Q: The target is a serine/threonine protein kinase from an unclassified Streptomyces, possibly just one domain of it.

Target sequence: MRLRRPASTAAAAVAIAAATALAASPAHAAEQWITFSYESPSGGWGYSTVTTGTSLKQLTCDQGTPDGLRTVSHLTMPNGNVHTLHASQGSGKCIDGSYSPMRGTYTLRVCLRNGAYGTDRHCDQNTFQY

Starting nanobody, numbered sequentially along the chain: QVQLQESGGGTVQPGGSLKLSCSAAPEIFSKAYAMGWFRQAPGQEREFVAGIFSKPDFPYYADSVKGRFTISRDNAMNAVYLQMNSVKAEDTAVYYCAALLRKLSWNTAANYDYWGQGTQVTVSS

Modelled complex:
Amino acid sequence: MRLRRPASTAAAAVAIAAATALAASPAHAAEQWITFSYESPSGGWGYSTVTTGTSLKQLTCDQGTPDGLRTVSHLTMPNGNVHTLHASQGSGKCIDGSYSPMRGTYTLRVCLRNGAYGTDRHCDQNTFQY
Amino acid sequence: QVQLQESGGGTVQPGGSLKLSCSAAPEIFSKAYAMGWFRQAPGQEREFVAGIFSKPDFPYYADSVKGRFTISRDNAMNAVYLQMNSVKAEDTAVYYCAALLRKLSWNTAANYDYWGQGTQVTVSS
Repeated sequence: MRLRRPASTAAAAVAIAAATALAASPAHAAEQWITFSYESPSGGWGYSTVTTGTSLKQLTCDQGTPDGLRTVSHLTMPNGNVHTLHASQGSGKCIDGSYSPMRGTYTLRVCLRNGAYGTDRHCDQNTFQY
Repeated sequence: QVQLQESGGGTVQPGGSLKLSCSAAPEIFSKAYAMGWFRQAPGQEREFVAGIFSKPDFPYYADSVKGRFTISRDNAMNAVYLQMNSVKAEDTAVYYCAALLRKLSWNTAANYDYWGQGTQVTVSS
């Protein structure tokens, strides 16, 4: 009894690299929002920004005189999730986070705090739609 | 009266410098959350250049002008200035002063409540 092995003709799949030019979507201008926390008149201060784009960037920066306070930001997402960042590396230093954008109402709240577990002070916030 | 007035536009060579001024009515200047400079080249949309927040006094710049342009304010004169250094051909535009009274996105022209008439800046060799 013979078994015929069929010759494997490797069908060369001609990969036609169809250069499908993905139509570039028009570039949307990034929007930015800022919230400040300001200890008046001679204290430290800080800020946080939210920048739109293909991702949502939360930037938080400590500023002002070195009085031991950190800048803390709370970004409340439309689904209720809260992203907290601590700018604790000294004046002029920043920390960031990136998230998937979603439609709805955002709240960006910024405070000063003495240490990671201290009381939030000098808070301010912006509420915006995206 | 209740307006913004730009001045200081003109022709400048590439790599040169120019200083723009914006005089604001006192009631606009005192209420502004931020003052800003926008620019518009022919066939383009108005784009953010630089802004300065009133409290704290905090300047902010578009990436395209960082390190070359400096915004400042003079509270006694109710004025803001744009010092333009190392100018390039792509800086050719009409430059507008604007006032943002609400805590909205500062780099979005539609959010600004008051606008000046514009001053032409032309960078040519």

A: Every structure and effect here is predicted, and none rests on measured binding.

Q: The first variant combines Y60L and K103W. The binder's Y60, in CDR2, hydrogen-bonds to target Q32, while K103, in CDR3, forms a salt bridge with target D124 and touches N126. Do these edits weaken the interaction?

A: No, the predicted interaction is essentially unaffected. L60 only grazes target I34, and W103 rests against N126. Both the hydrogen bond and the salt bridge are gone, so neither seems essential. The starting nanobody remains the working design.

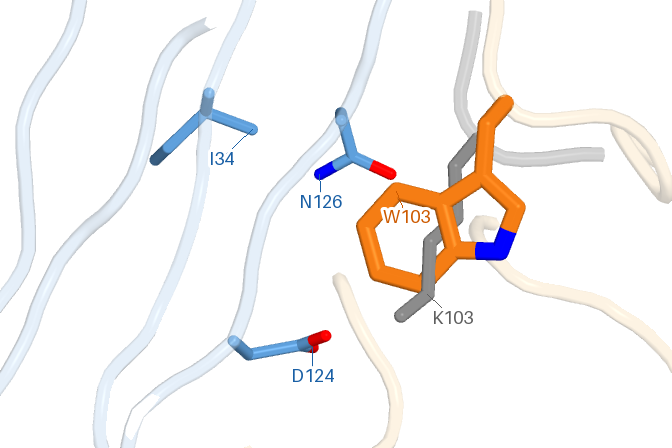
K103W near target I34, D124 and N126, with the old side chain in gray, the new one in orange and target residues in blue. Dashes in these pictures mark polar contacts in a single prediction; the discussion ignores those that don't recur across predictions.

Q: The binder's P56, in CDR2, lies against target F36, Y38 and W45. Would swapping the working design for the P56F variant improve our hit?

A: Yes, a predicted improvement. F56 sits against Y38 and W45, and the binder's K55 picks up F36. A larger nonpolar side chain probably covers this aromatic patch better than proline does. P56F joins the working design.

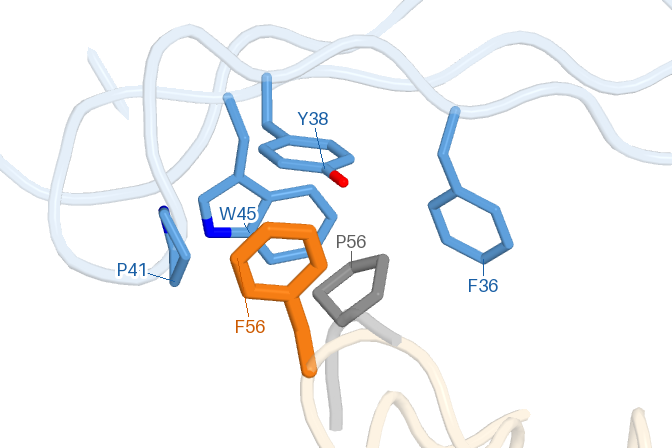
P56F with target F36, Y38, P41 and W45.

Q: In CDR3, N107 hydrogen-bonds to the backbone of target A30. Would N107W make the binder better?

A: Probably not; it looks worse in the prediction. W107 touches target A30, E31, Q32 and T51, and both it and the binder's W106 hydrogen-bond to Q32. But the A30 bond goes, the binder repositions, and its S105 leaves target E31. The indole seems to fit only by disturbing the loop's placement, so N107 stays.

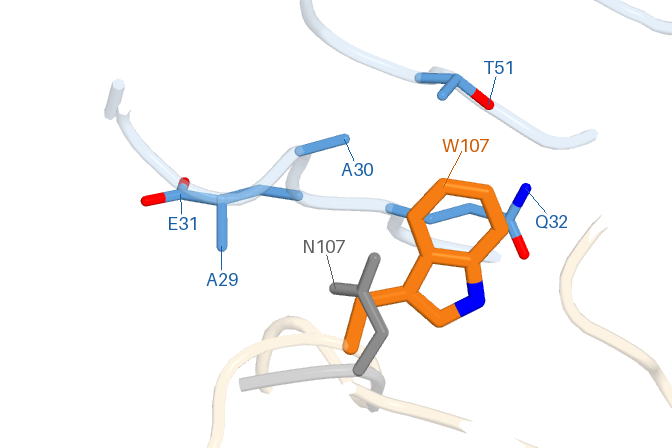
N107W with target A30, E31, Q32 and T51.

Q: The binder's F56 contacts target Y38 and W45. How would you categorise F56L: affinity-enhancing, affinity-reducing or affinity-neutral?

A: Affinity-neutral, as predicted. L56 reaches the same partners, which suggests that nonpolar reach matters here more than an aromatic ring. The working design keeps F56.

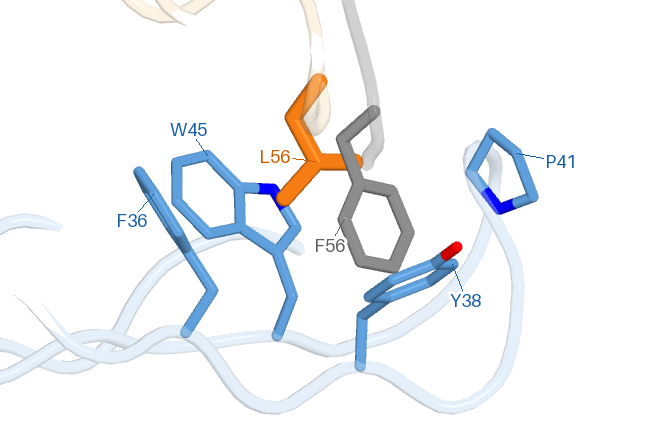
F56L with target F36, Y38, P41 and W45.

Q: Next come F56I and S105Y together. F56 meets target Y38 and W45, while S105, in CDR3, touches target E31 and W33 and hydrogen-bonds to the backbone of Q32. Does the pair weaken the interaction?

A: Yes, the predicted interaction weakens greatly. The binder has no reliable modelled placement, so no new contacts can be described. Tyrosine may be too large for the serine's site, or isoleucine's branching near the backbone may suit position 56 poorly. The effects cannot be separated, and neither edit is kept.

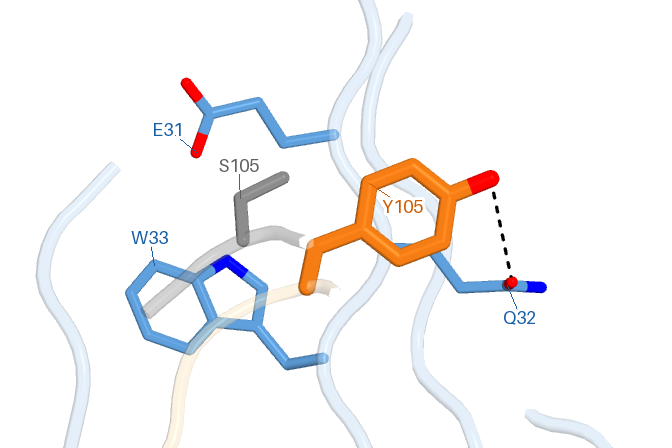
S105Y with target E31, Q32 and W33.

Q: The binder's F53, in CDR2, rests on target I34 and F36, and K103 now only brushes target W33, D124 and N126. Would moving to a variant with F53P and K103Y improve our hit?

A: No, a large predicted setback. P53 keeps only F36. Y103 spreads across target W33, I34, N126, T127 and F128, with hydrogen bonds to T35 and the I34 backbone. Meanwhile the binder shifts, parting its K55, F56 and W106 from target F36, Y38 and Q32 respectively. The new contacts apparently cannot repay those losses, though either edit could be responsible. Both are dropped.

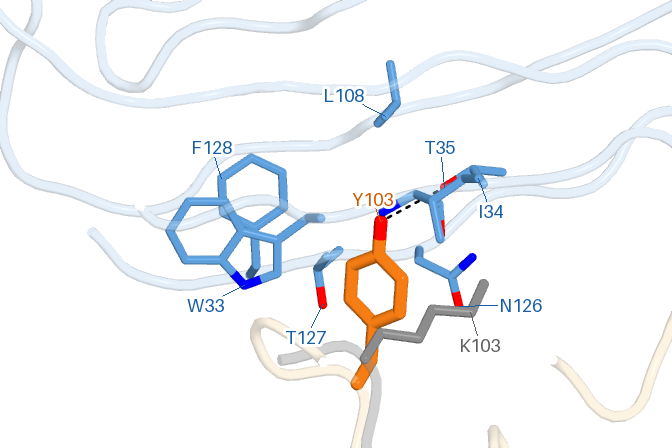
K103Y with target W33, I34, T35, N126, T127 and F128, the old binder overlaid on the new pose.

Q: Would F56G, removing the side chain that meets target Y38 and W45, make the binder better?

A: Probably not; the modelled result is worse. G56 makes only slight contact with W45, and the binder's S105 loses target E31. Glycine likely leaves the aromatic patch uncovered and may loosen the loop. F56 stays.

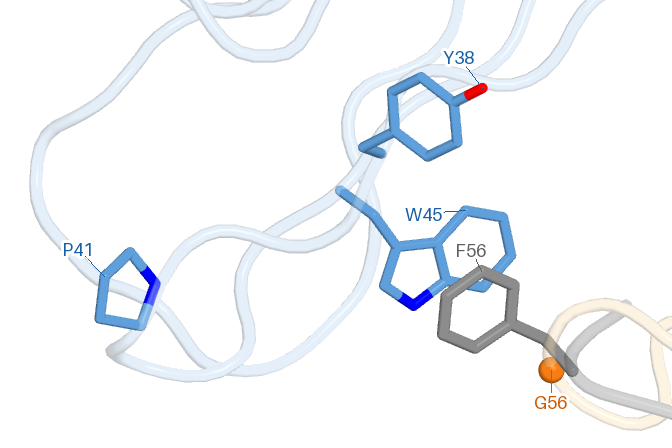
F56G with target Y38, P41 and W45.

Q: The binder's F53 touches target I34 and F36, and F58, also in CDR2, touches I34, F36, W45 and Y47. Which category fits F53L combined with F58E?

A: Strongly affinity-reducing in the prediction, with no trustworthy placement of the binder to inspect. Burying glutamate's charge among nonpolar side chains is a plausible cause, but the smaller residue at 53 could contribute too. The working design is unchanged.

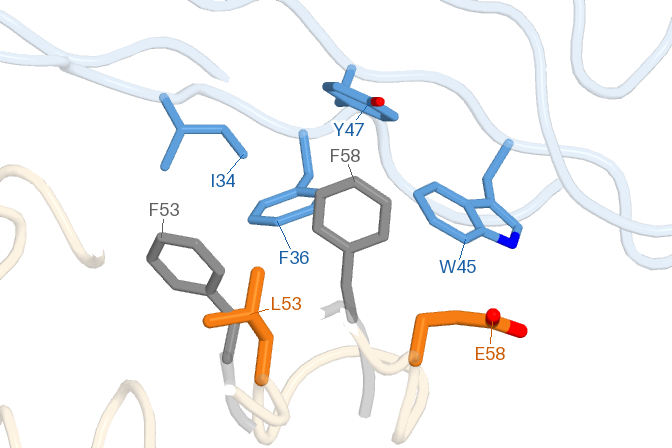
F58E and F53L with target I34, F36, W45 and Y47.

Q: Now F56L is paired with N107H. F56 contacts target Y38 and W45, and N107 bonds to the backbone of target A30. Does this weaken the interaction?

A: Yes, it is predicted to. The binder settles differently, with L56 against target P41 and W45, H107 against Q32, and K55 in a salt bridge with target D124. Because F56L alone looks neutral, N107H is the likelier cause, perhaps through loss of the A30 bond. Neither edit is carried forward.

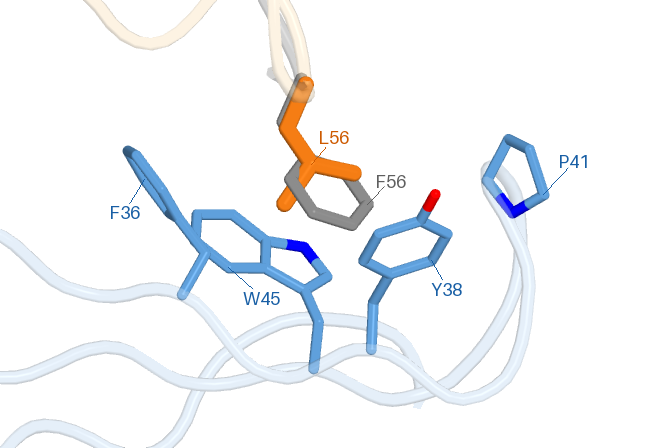
F56L with target F36, Y38, P41 and W45, the old binder overlaid on the new pose.

Q: The binder's F58 lies against target I34, F36, W45 and Y47, while Y60 now just skims target Q32 and T49. Would swapping in F58L and Y60L improve our hit?

A: Yes, the predictions show an improvement. L58 keeps F36, W45 and Y47, and L60 lightly touches I34. In CDR3, L104 gains target W33, while N107 gains E31 and a hydrogen bond to the Q32 backbone. Smaller side chains in CDR2 may let CDR3 settle closer. Neither edit appears alone, so the credit stays with the pair, and both enter the working design.

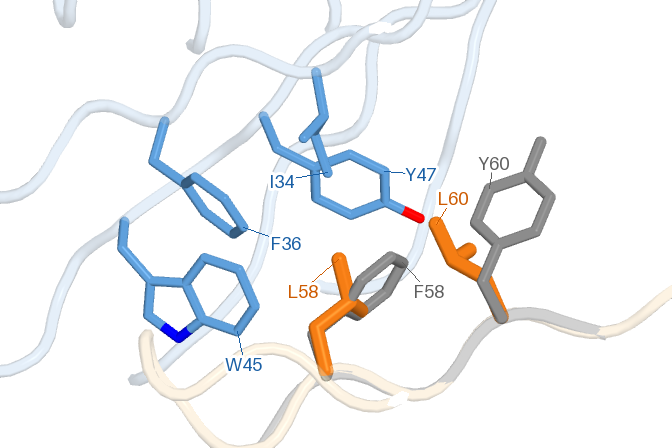
F58L and Y60L with target I34, F36, W45 and Y47, the old binder overlaid on the new pose.

Q: S105 still touches target E31 and W33 and bonds to the Q32 backbone. Would S105L make the binder better?

A: Probably not; it looks far worse in the prediction. L105 contacts Q32 and bonds to it backbone to backbone, but the binder is displaced. Its Y33 and F53 lose their links to target I34, and F56 leaves W45. In exchange, Y33 reaches target F36, L58 reaches Y38, and K55 forms a salt bridge with D124. The site probably has room only for a small residue, which also fits the variant containing S105Y. Serine stays.

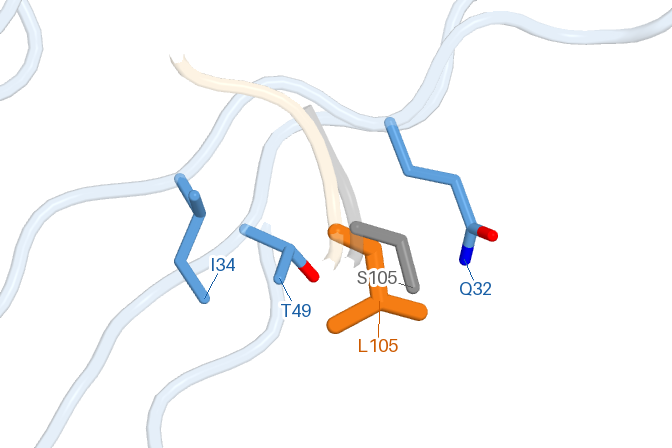
S105L with target Q32, I34 and T49, the old binder overlaid on the new pose.

Q: In CDR3, W106 lies along target Q32, W33 and I34. It bonds to Q32 backbone to backbone and makes a further hydrogen bond to that residue's backbone. How would you categorise W106F?

A: It is predicted to be affinity-enhancing. F106 keeps the same neighbours and the backbone pairing, but gives up the further bond. The contacts don't explain the gain; perhaps the smaller ring fits more easily against this strand. W106F is carried forward.

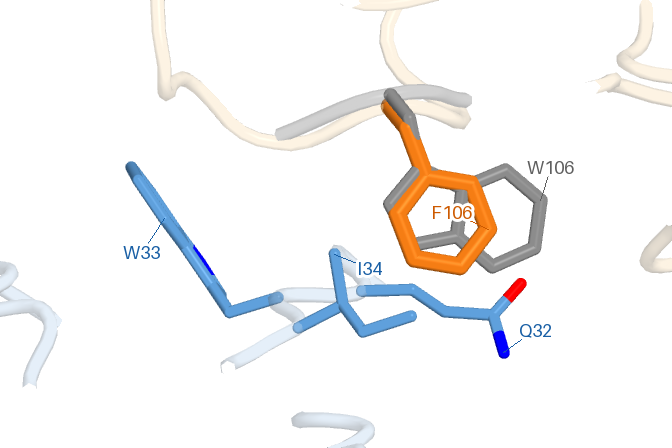
W106F with target Q32, W33 and I34.

Q: The binder's F56 now touches target Y38, P41 and W45. Does F56V weaken the interaction?

A: Yes, the modelled interaction is weaker. V56 contacts F36, Y38 and W45 but misses P41, and target F36 trades the binder's K55 for its Y33. Since leucine is tolerated here while glycine and proline fare worse than phenylalanine, valine is probably too short to cover the patch well. F56 remains.

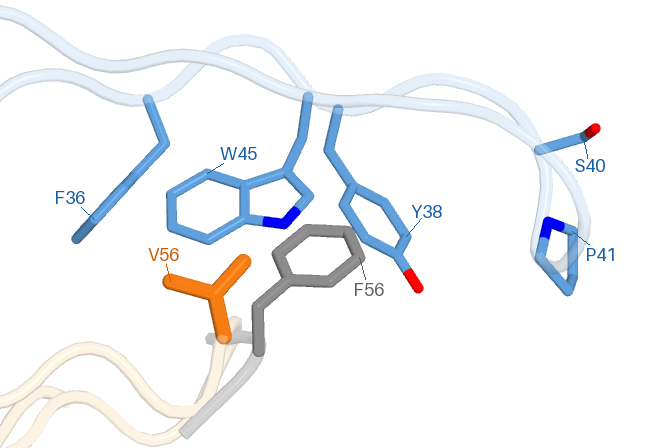
F56V with target F36, Y38, P41 and W45.

Q: The binder's L58 sits against target F36, W45 and Y47. Would exchanging the working design for the L58Y variant improve our hit?

A: No, it is a major setback in the prediction. Y58 keeps those partners and adds a hydrogen bond to Y47, yet the binder's L104 and S105 lose target W33 and E31 respectively. Phenylalanine is accommodated here in earlier designs, so the added hydroxyl may compound the ring's bulk and hold CDR3 away from the target. L58 stays.

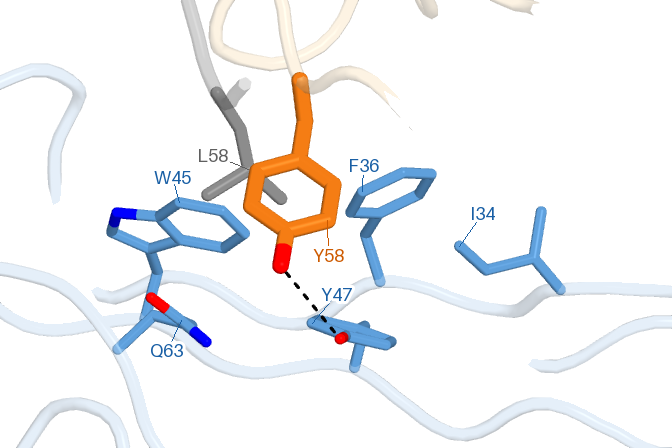
L58Y with target I34, F36, W45 and Y47.

Q: The binder's Y33, in CDR1, touches target I34 and hydrogen-bonds to its backbone. Would Y33A make the binder better?

A: Probably not; the predicted binding looks unchanged. A33 has no lasting contact with the target, and the binder moves. The other loops apparently carry the interface without this tyrosine. With nothing gained, the working design keeps Y33.

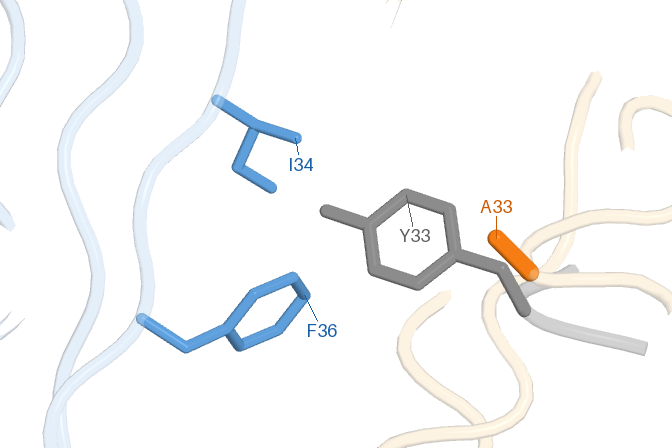
Y33A with target I34 and F36.

Q: F53 contacts target I34 and F36. N107 now touches target E31 and Q32, and hydrogen-bonds to Q32 and to the backbone of both A30 and Q32. Which category fits F53Q together with N107T?

A: Affinity-reducing by a wide margin, as computed. Q53 retains only F36, and T107 only a bond to the Q32 backbone. The binder shifts, with F56 replacing K55 against target F36, S105 leaving E31, and F106 losing its backbone pairing with Q32. Reduced nonpolar cover at 53 and fewer hydrogen bonds at 107 could each contribute. Neither edit is kept.

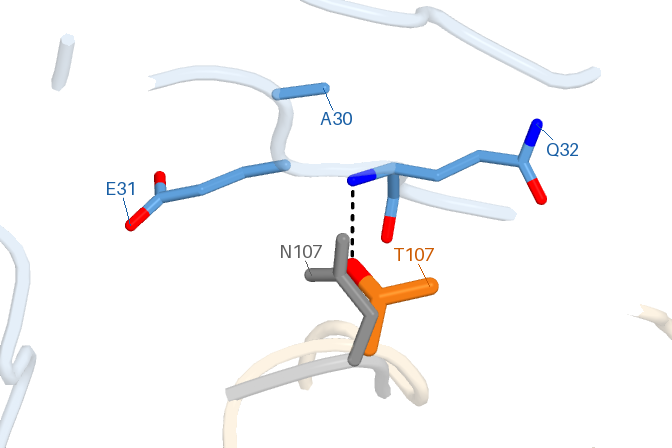
N107T with target A30, E31 and Q32, the old binder overlaid on the new pose.

Q: Which design comes out best overall?

A: The one carrying P56F, F58L, Y60L and W106F. It is predicted to be far better than the starting nanobody, and its interface is modelled with confidence.

Final sequence: QVQLQESGGGTVQPGGSLKLSCSAAPEIFSKAYAMGWFRQAPGQEREFVAGIFSKFDLPLYADSVKGRFTISRDNAMNAVYLQMNSVKAEDTAVYYCAALLRKLSFNTAANYDYWGQGTQVTVSS

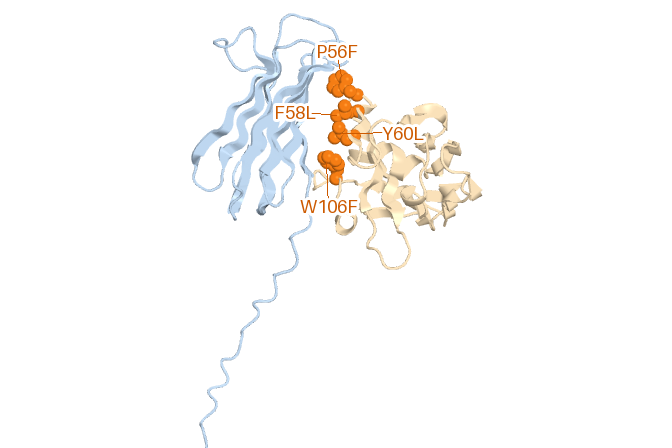
The whole final complex, with the target in pale blue, the binder in pale orange and side chains that differ from the start as orange spheres.

Q: What does this target want from a binder?

A: The predictions favor nonpolar CDR2 side chains over the target's I34, F36, Y38, W45 and Y47. Binder position 56 needs reach, from phenylalanine or leucine, and position 58 does best with leucine, alongside L60. F53 is worth keeping, although its replacements all come paired with other edits.

Along target A30 to I34, the predictions favor a close-fitting CDR3 that hydrogen-bonds to the target's backbone, with a small serine at 105, phenylalanine at 106 and asparagine at 107. The binder's Y33 and the K103 salt bridge appear less important.

They disfavor short side chains at 56, tyrosine and probably charge at 58, and extra bulk at 105 or 107. Above all, they argue against gaining a local contact at the cost of unseating the rest of the interface.